Nanobody design against a Nudix hydrolase domain-containing protein

The starting design is a 119-residue nanobody (VHH) that sits across helices and strands of its target, a Nudix hydrolase domain-containing protein. All structures and outcomes here come from computational prediction, not measurement.

Target sequence: MPKQIKKVQQLDKQDFDFELFYKNLEKVSGKDYILLDPDPKQLFKKIKKSCELIKAAGGLVKNVKGNYLFIFRNKKWDLPKGKVEKDEKMKEAALREVEEECGVKILTNDEKLCKTYHVYTLGSKLVLKKTNWYSMTVKGEPKLIPQKEEGITKASWLSKLELNQVLKNTYPSIVQVMEVGGLLEDNIVVKPALHAIKKI

Starting nanobody: QLQLVESGGGLVQAGGSLRLSCTASGRTLLMGWFRQGPGKEREFVALIYVYSGSTYYADSVKGRFTISRDNAKNTLYLQMNSLKSEDTAVYYCAATSPQSEFAFIFDYWGKGTRVTVSS

Numbering is sequential along each chain, with no antibody scheme. The nanobody's Arg27, Leu29, Tyr51, Pro98 and Ala103 meet the largely helical stretch from target Val175 to Glu185. Its Phe102 rests against target Lys41, Phe44 and Tyr117, while its framework residues Phe34 and Phe44 cover target Ile34. This is the first working design, and all mutations are in the nanobody.

1. The design with glycine in place of Leu47, leucine in place of Pro98 and methionine in place of Phe102 is predicted to lower affinity. It has no reliable pose, so its contacts are unknown. Losing the aromatic ring beside target Phe44 and Tyr117, or the rigid proline against target Glu179, may contribute.

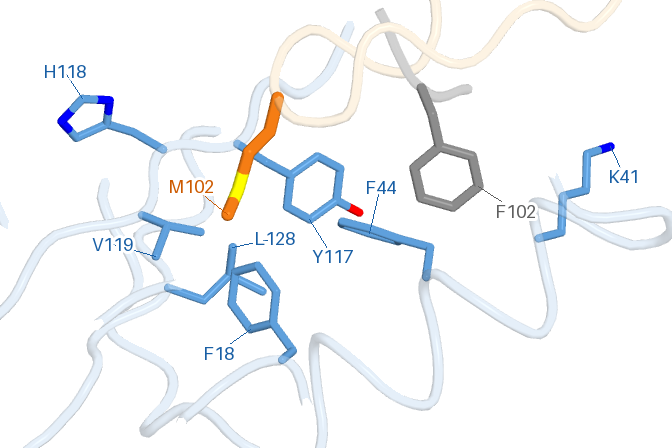
Methionine in place of Phe102, overlaid on the earlier pose near target Phe44 and Tyr117, with the old side chain gray, the new orange and target residues blue. In every panel, a dashed line is a polar contact in that particular model; only those that persist from model to model count as bonds in the text.

2. According to the model, arginine in place of Leu29, tryptophan in place of Tyr51 and threonine in place of both Ile105 and Asp107 likely diminish binding. The nanobody cannot be placed with confidence. Leu29 lay against target Val175 and Gln176, and Ile105 against target Pro40, packing that polar replacements may serve poorly.

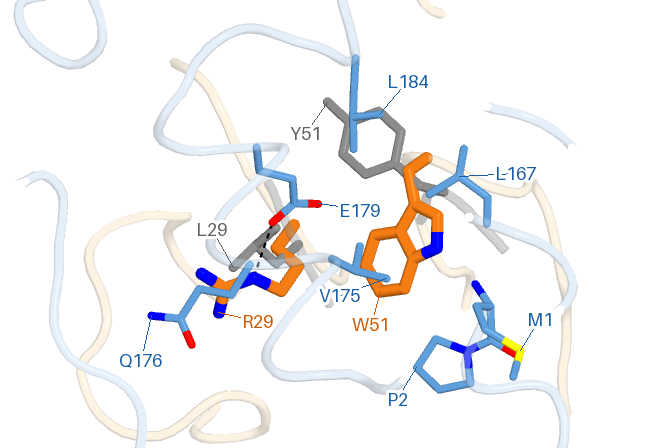
Tryptophan in place of Tyr51 and arginine in place of Leu29, near target Val175, Gln176 and Glu179.

3. Aspartate in place of Thr55 and leucine in place of both Phe104 and Ile105 give a predicted looser binder than the working design. The pose is uncertain. Phe104 and Ile105 touched target Pro172 and Pro40 respectively, and leucine keeps their hydrophobic character but neither shape. The starting design stays.

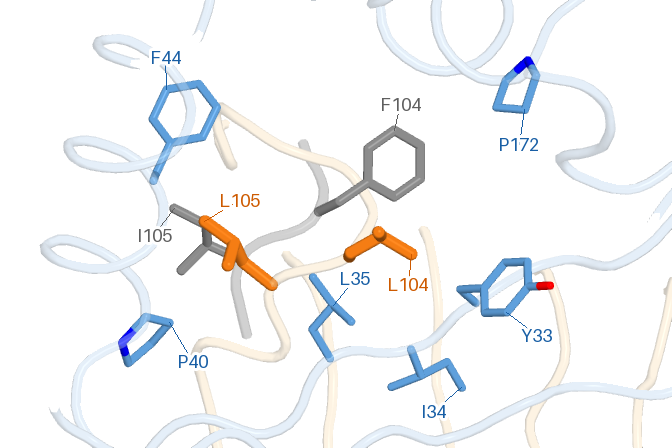
Leucine in place of Phe104 and Ile105, near target Pro40, Phe44 and Pro172.

4. With valine in place of Leu47, tyrosine in place of Thr55 and glycine in place of Ser100, predicted binding is stronger. In a shifted pose, Val47 settles against target Ile34, which leucine only grazed, and Tyr55 reaches target Pro2. Ile105 also gains target Lys41. These contacts may outweigh the packing lost by Phe34 on target Ile34 and by Glu101 on target Lys115. All three mutations carry forward.

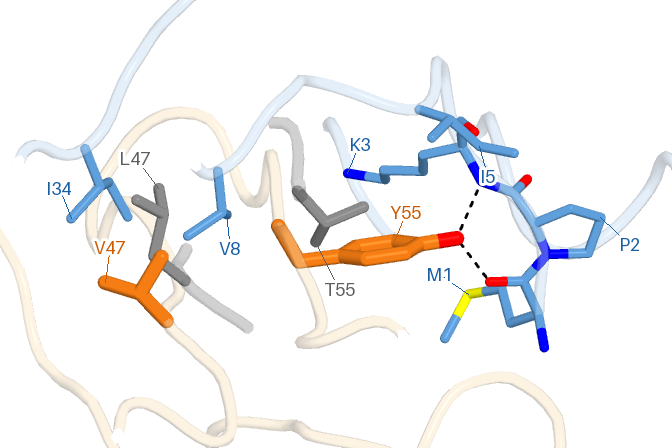
Tyrosine in place of Thr55 and valine in place of Leu47, near target Pro2 and Ile34.

5. The design with proline in place of Arg27, aspartate in place of Ser52, leucine in place of Tyr55 and arginine in place of Phe102 seems, in the model, to bind far less strongly than the working design. No dependable pose emerges. Proline cannot reproduce the salt bridge from Arg27 to target Glu179, and arginine brings charge to a position that faced aromatic rings, both plausible costs.

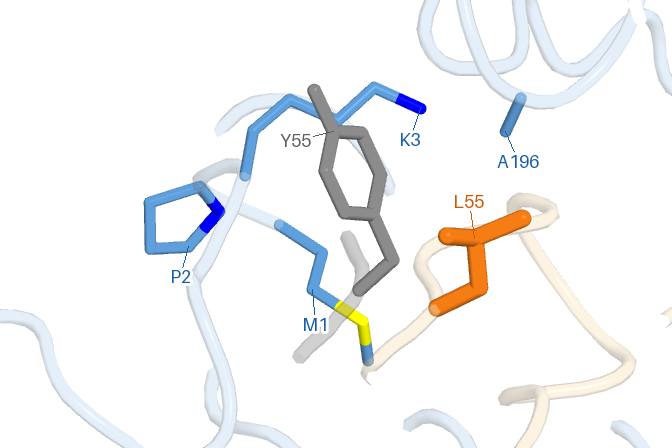
Leucine in place of Tyr55, near target Met1, Pro2 and Lys3.

6. Checked in silico, leucine in place of Tyr56, asparagine in place of Phe104 and proline in place of Asp107 look like a large downgrade. The new contacts are unresolved. Tyr56 lay along target Lys6 and Val8 and hydrogen-bonded to target Asp32, while Phe104 had moved onto target Phe44 and Tyr117, so either ring could be missed.

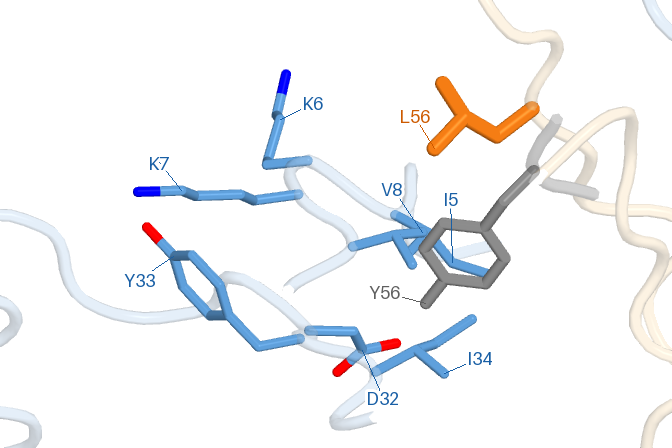
Leucine in place of Tyr56, near target Lys6, Val8 and Asp32.

7. The design with arginine in place of Tyr49, alanine in place of Pro98 and valine in place of Ile105 is predicted to roughly preserve affinity. Arg49 turns a hydrogen bond with target Asp32 into a salt bridge, and Ala98 still meets target Glu179. The shorter Val105 keeps target Pro40 but loses Lys41. Gains and losses may cancel, and the working design is unchanged.

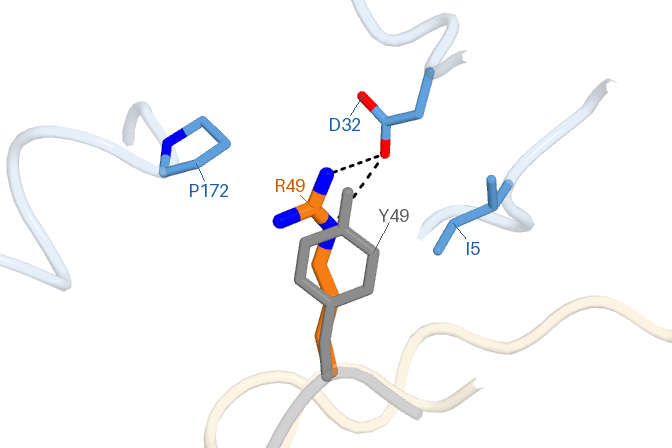
Arginine in place of Tyr49, near target Asp32 and Pro172.

8. By the model's account, histidine in place of Tyr49, lysine in place of Gly53 and leucine in place of Pro98 likely weaken binding. Tyr49 hydrogen-bonded to target Asp32 and Pro98 leaned on target Glu179. Without a trustworthy pose the cause stays open, though Leu98 also appears in design 1.

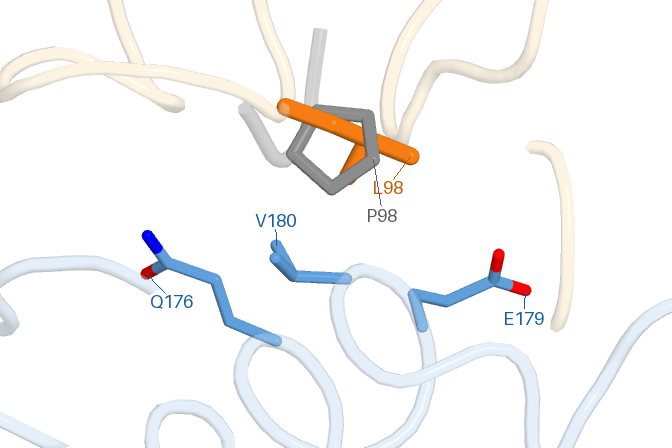
Leucine in place of Pro98, near target Gln176, Glu179 and Val180.

9. Arginine in place of Tyr49, tryptophan in place of Tyr51, serine in place of Gly100 and leucine in place of Ala103 give a binder predicted to be far tighter than the working design. Arg49 pairs with target Asp32. Trp51 gives up a hydrogen bond but spreads across target Leu167, Val175, Glu179 and Leu184, and Leu103 extends beyond target Gln176 to Cys114 and Val180. Ser100 makes no lasting contact. Burying more nonpolar surface probably helps, although no mutation is isolated, and Trp51 also appears in the weaker design 2. All four carry forward.

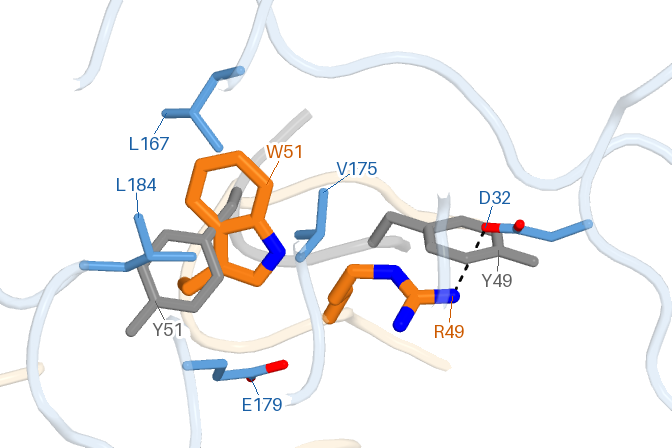
Tryptophan in place of Tyr51 and arginine in place of Tyr49, near target Asp32, Leu167, Val175 and Leu184.

10. With tyrosine in place of Trp51, glycine in place of Ser54 and glutamate in place of Phe102, computed binding is weaker. The smaller ring at 51 loses target Leu167, Val175 and Leu184, and Glu101 loses its salt bridge to target Lys41. Glu102 gains a salt bridge to target Lys115 and a hydrogen bond to target Tyr117, apparently too little to compensate.

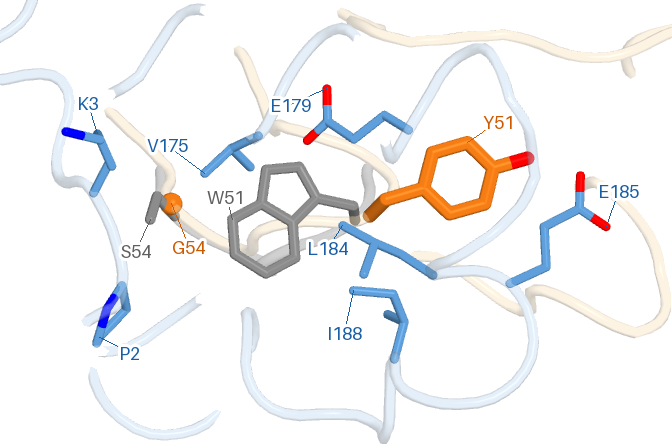
Tyrosine in place of Trp51 and glycine in place of Ser54, near target Lys3, Val175 and Glu179.

11. The design with valine in place of Tyr56, phenylalanine in place of Leu103 and leucine in place of Ile105 appears, as modelled, to bind far less strongly than the working design. Its placement is unclear. Valine may be too short to follow target Ile5 through Val8 as Tyr56 did, and phenylalanine may crowd the space at target Cys114 and Val180.

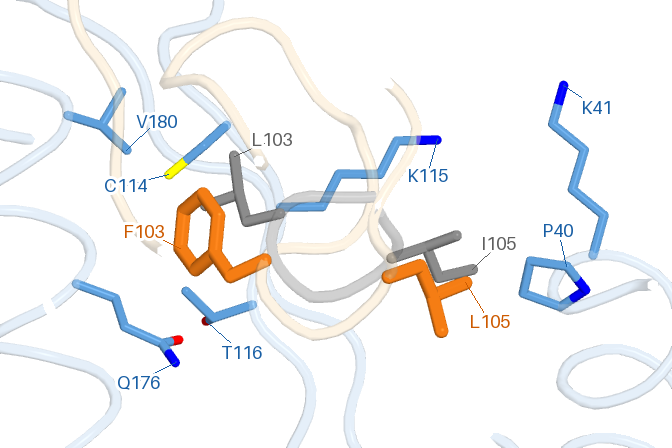
Phenylalanine in place of Leu103 and leucine in place of Ile105, near target Pro40, Cys114 and Val180.

12. Tested computationally, tryptophan in place of both Gly53 and Tyr55, with glutamine in place of Leu103, looks like a downgrade. The pose shifts, with the new rings reaching target Lys191 and Ile197 and Arg49 trading target Asp32 for Glu179. Gln103 retains only target Val180, and Trp51 leaves target Leu167 and Val175. The added contacts seem not to repay the lost packing.

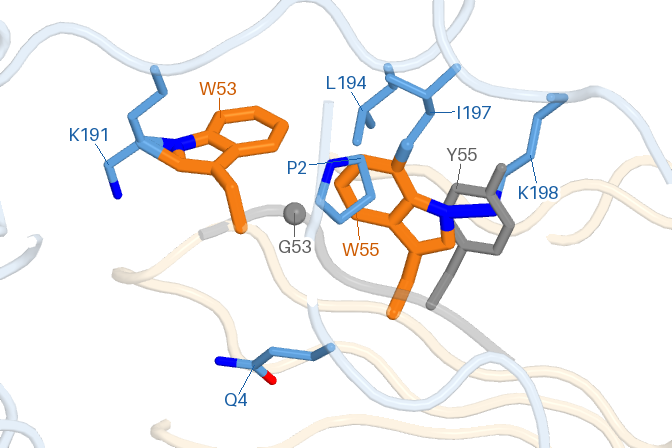
Tryptophan in place of Tyr55 and Gly53, near target Gln4, Lys191 and Ile197.

13. The design with phenylalanine in place of Tyr55, leucine in place of Phe102 and valine in place of Leu103 is predicted to reduce affinity. Leu102 still meets target Phe44 and Tyr117, but Phe55 loses target Gln4, and Val103 falls short of target Cys114 and Val180. Reduced reach at 103 is one likely cost.

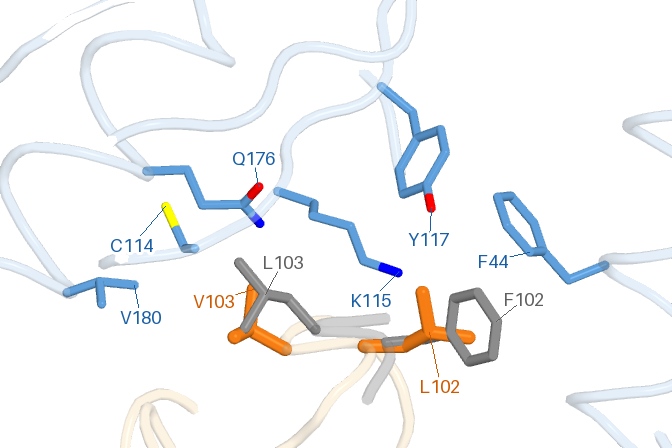
Leucine in place of Phe102 and valine in place of Leu103, near target Phe44, Cys114, Tyr117 and Val180.

14. From what the model says, tyrosine in place of Arg49, isoleucine in place of Ser54, threonine in place of Tyr55 and serine in place of Leu103 likely diminish binding greatly. The pose moves and the salt bridge to target Asp32 disappears. Ser103 hydrogen-bonds to target Gln176 but gives up Cys114 and Val180, again suggesting that this spot prefers leucine. Design 9 remains the working design.

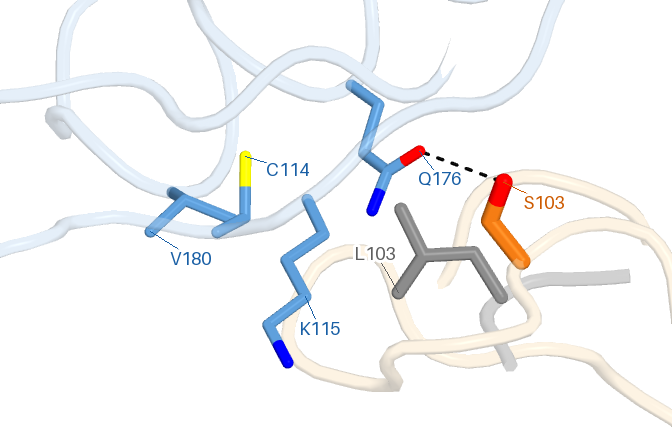
Serine in place of Leu103, near target Cys114, Gln176 and Val180.

15. Leucine in place of Ser52, isoleucine in place of Ser54 and valine in place of Thr96 give a predicted tighter binder than the working design. As the pose shifts, Leu52 covers target Val175, Glu179 and Leu184, where serine had no stable contact, and Ile54 meets target Lys6. Trp51 exchanges target Leu167 and Val175 for Glu185, Arg49 switches from target Asp32 to Glu179, and Phe34 regains target Ile34. The added hydrophobic packing plausibly explains the gain, while the contacts show no role for Val96. All three mutations are kept.

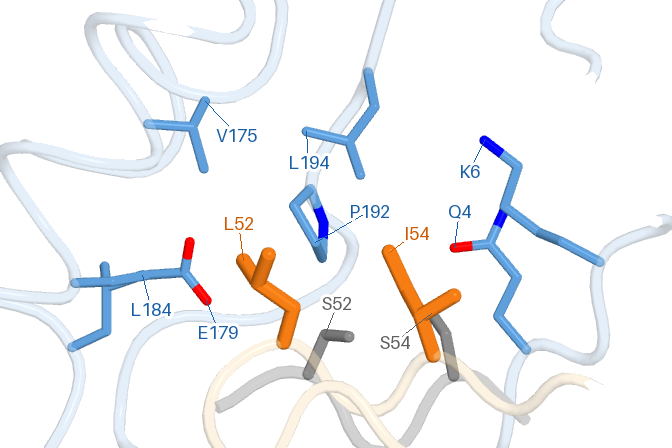
Leucine in place of Ser52 and isoleucine in place of Ser54, near target Lys6, Val175 and Leu184.

Design 15 is the best overall, with a confidently modelled interface and far better predicted binding than the start. It differs from the start by Val47, Arg49, Trp51, Leu52, Ile54, Tyr55, Val96 and Leu103.

Final nanobody: QLQLVESGGGLVQAGGSLRLSCTASGRTLLMGWFRQGPGKEREFVAVIRVWLGIYYYADSVKGRFTISRDNAKNTLYLQMNSLKSEDTAVYYCAAVSPQSEFLFIFDYWGKGTRVTVSS

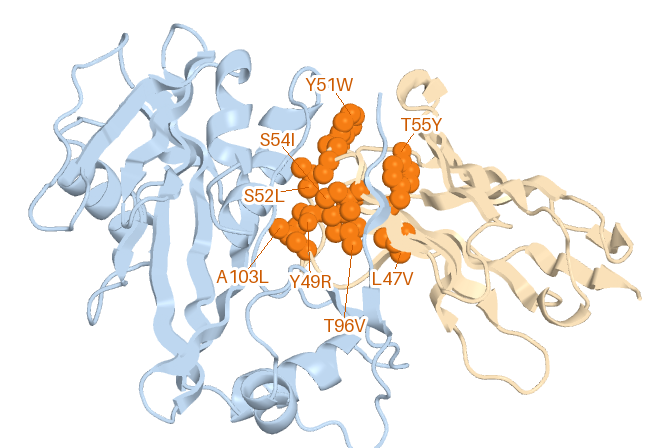
The final complex, with the target pale blue, the nanobody pale orange and side chains that differ from the start as orange spheres.

The predictions favor hydrophobic cover for the target's helical face: tryptophan at nanobody position 51 and leucine at 52 around target Leu184 and Val175, and leucine at 103 against target Cys114 and Val180. They also favor phenylalanines at 102 and 104 beside target Phe44 and Tyr117, isoleucine at 105 on target Pro40 and Lys41, and tyrosines at 55 and 56 along the target's N-terminal strand, where nanobody Gly53 and Tyr55 form backbone hydrogen bonds. Complementary charges border this packing, with arginines at 27 and 49 meeting target Glu185 and Glu179, and acidic residues at 101 and 107 meeting target Lys41.

The predictions disfavor designs that make position 103 shorter, polar or aromatic, or that remove the rings at 56, 102 or 104, and new polar contacts do not reliably make up for lost packing. Because every mutation comes with others, each of these preferences is an inference from combinations.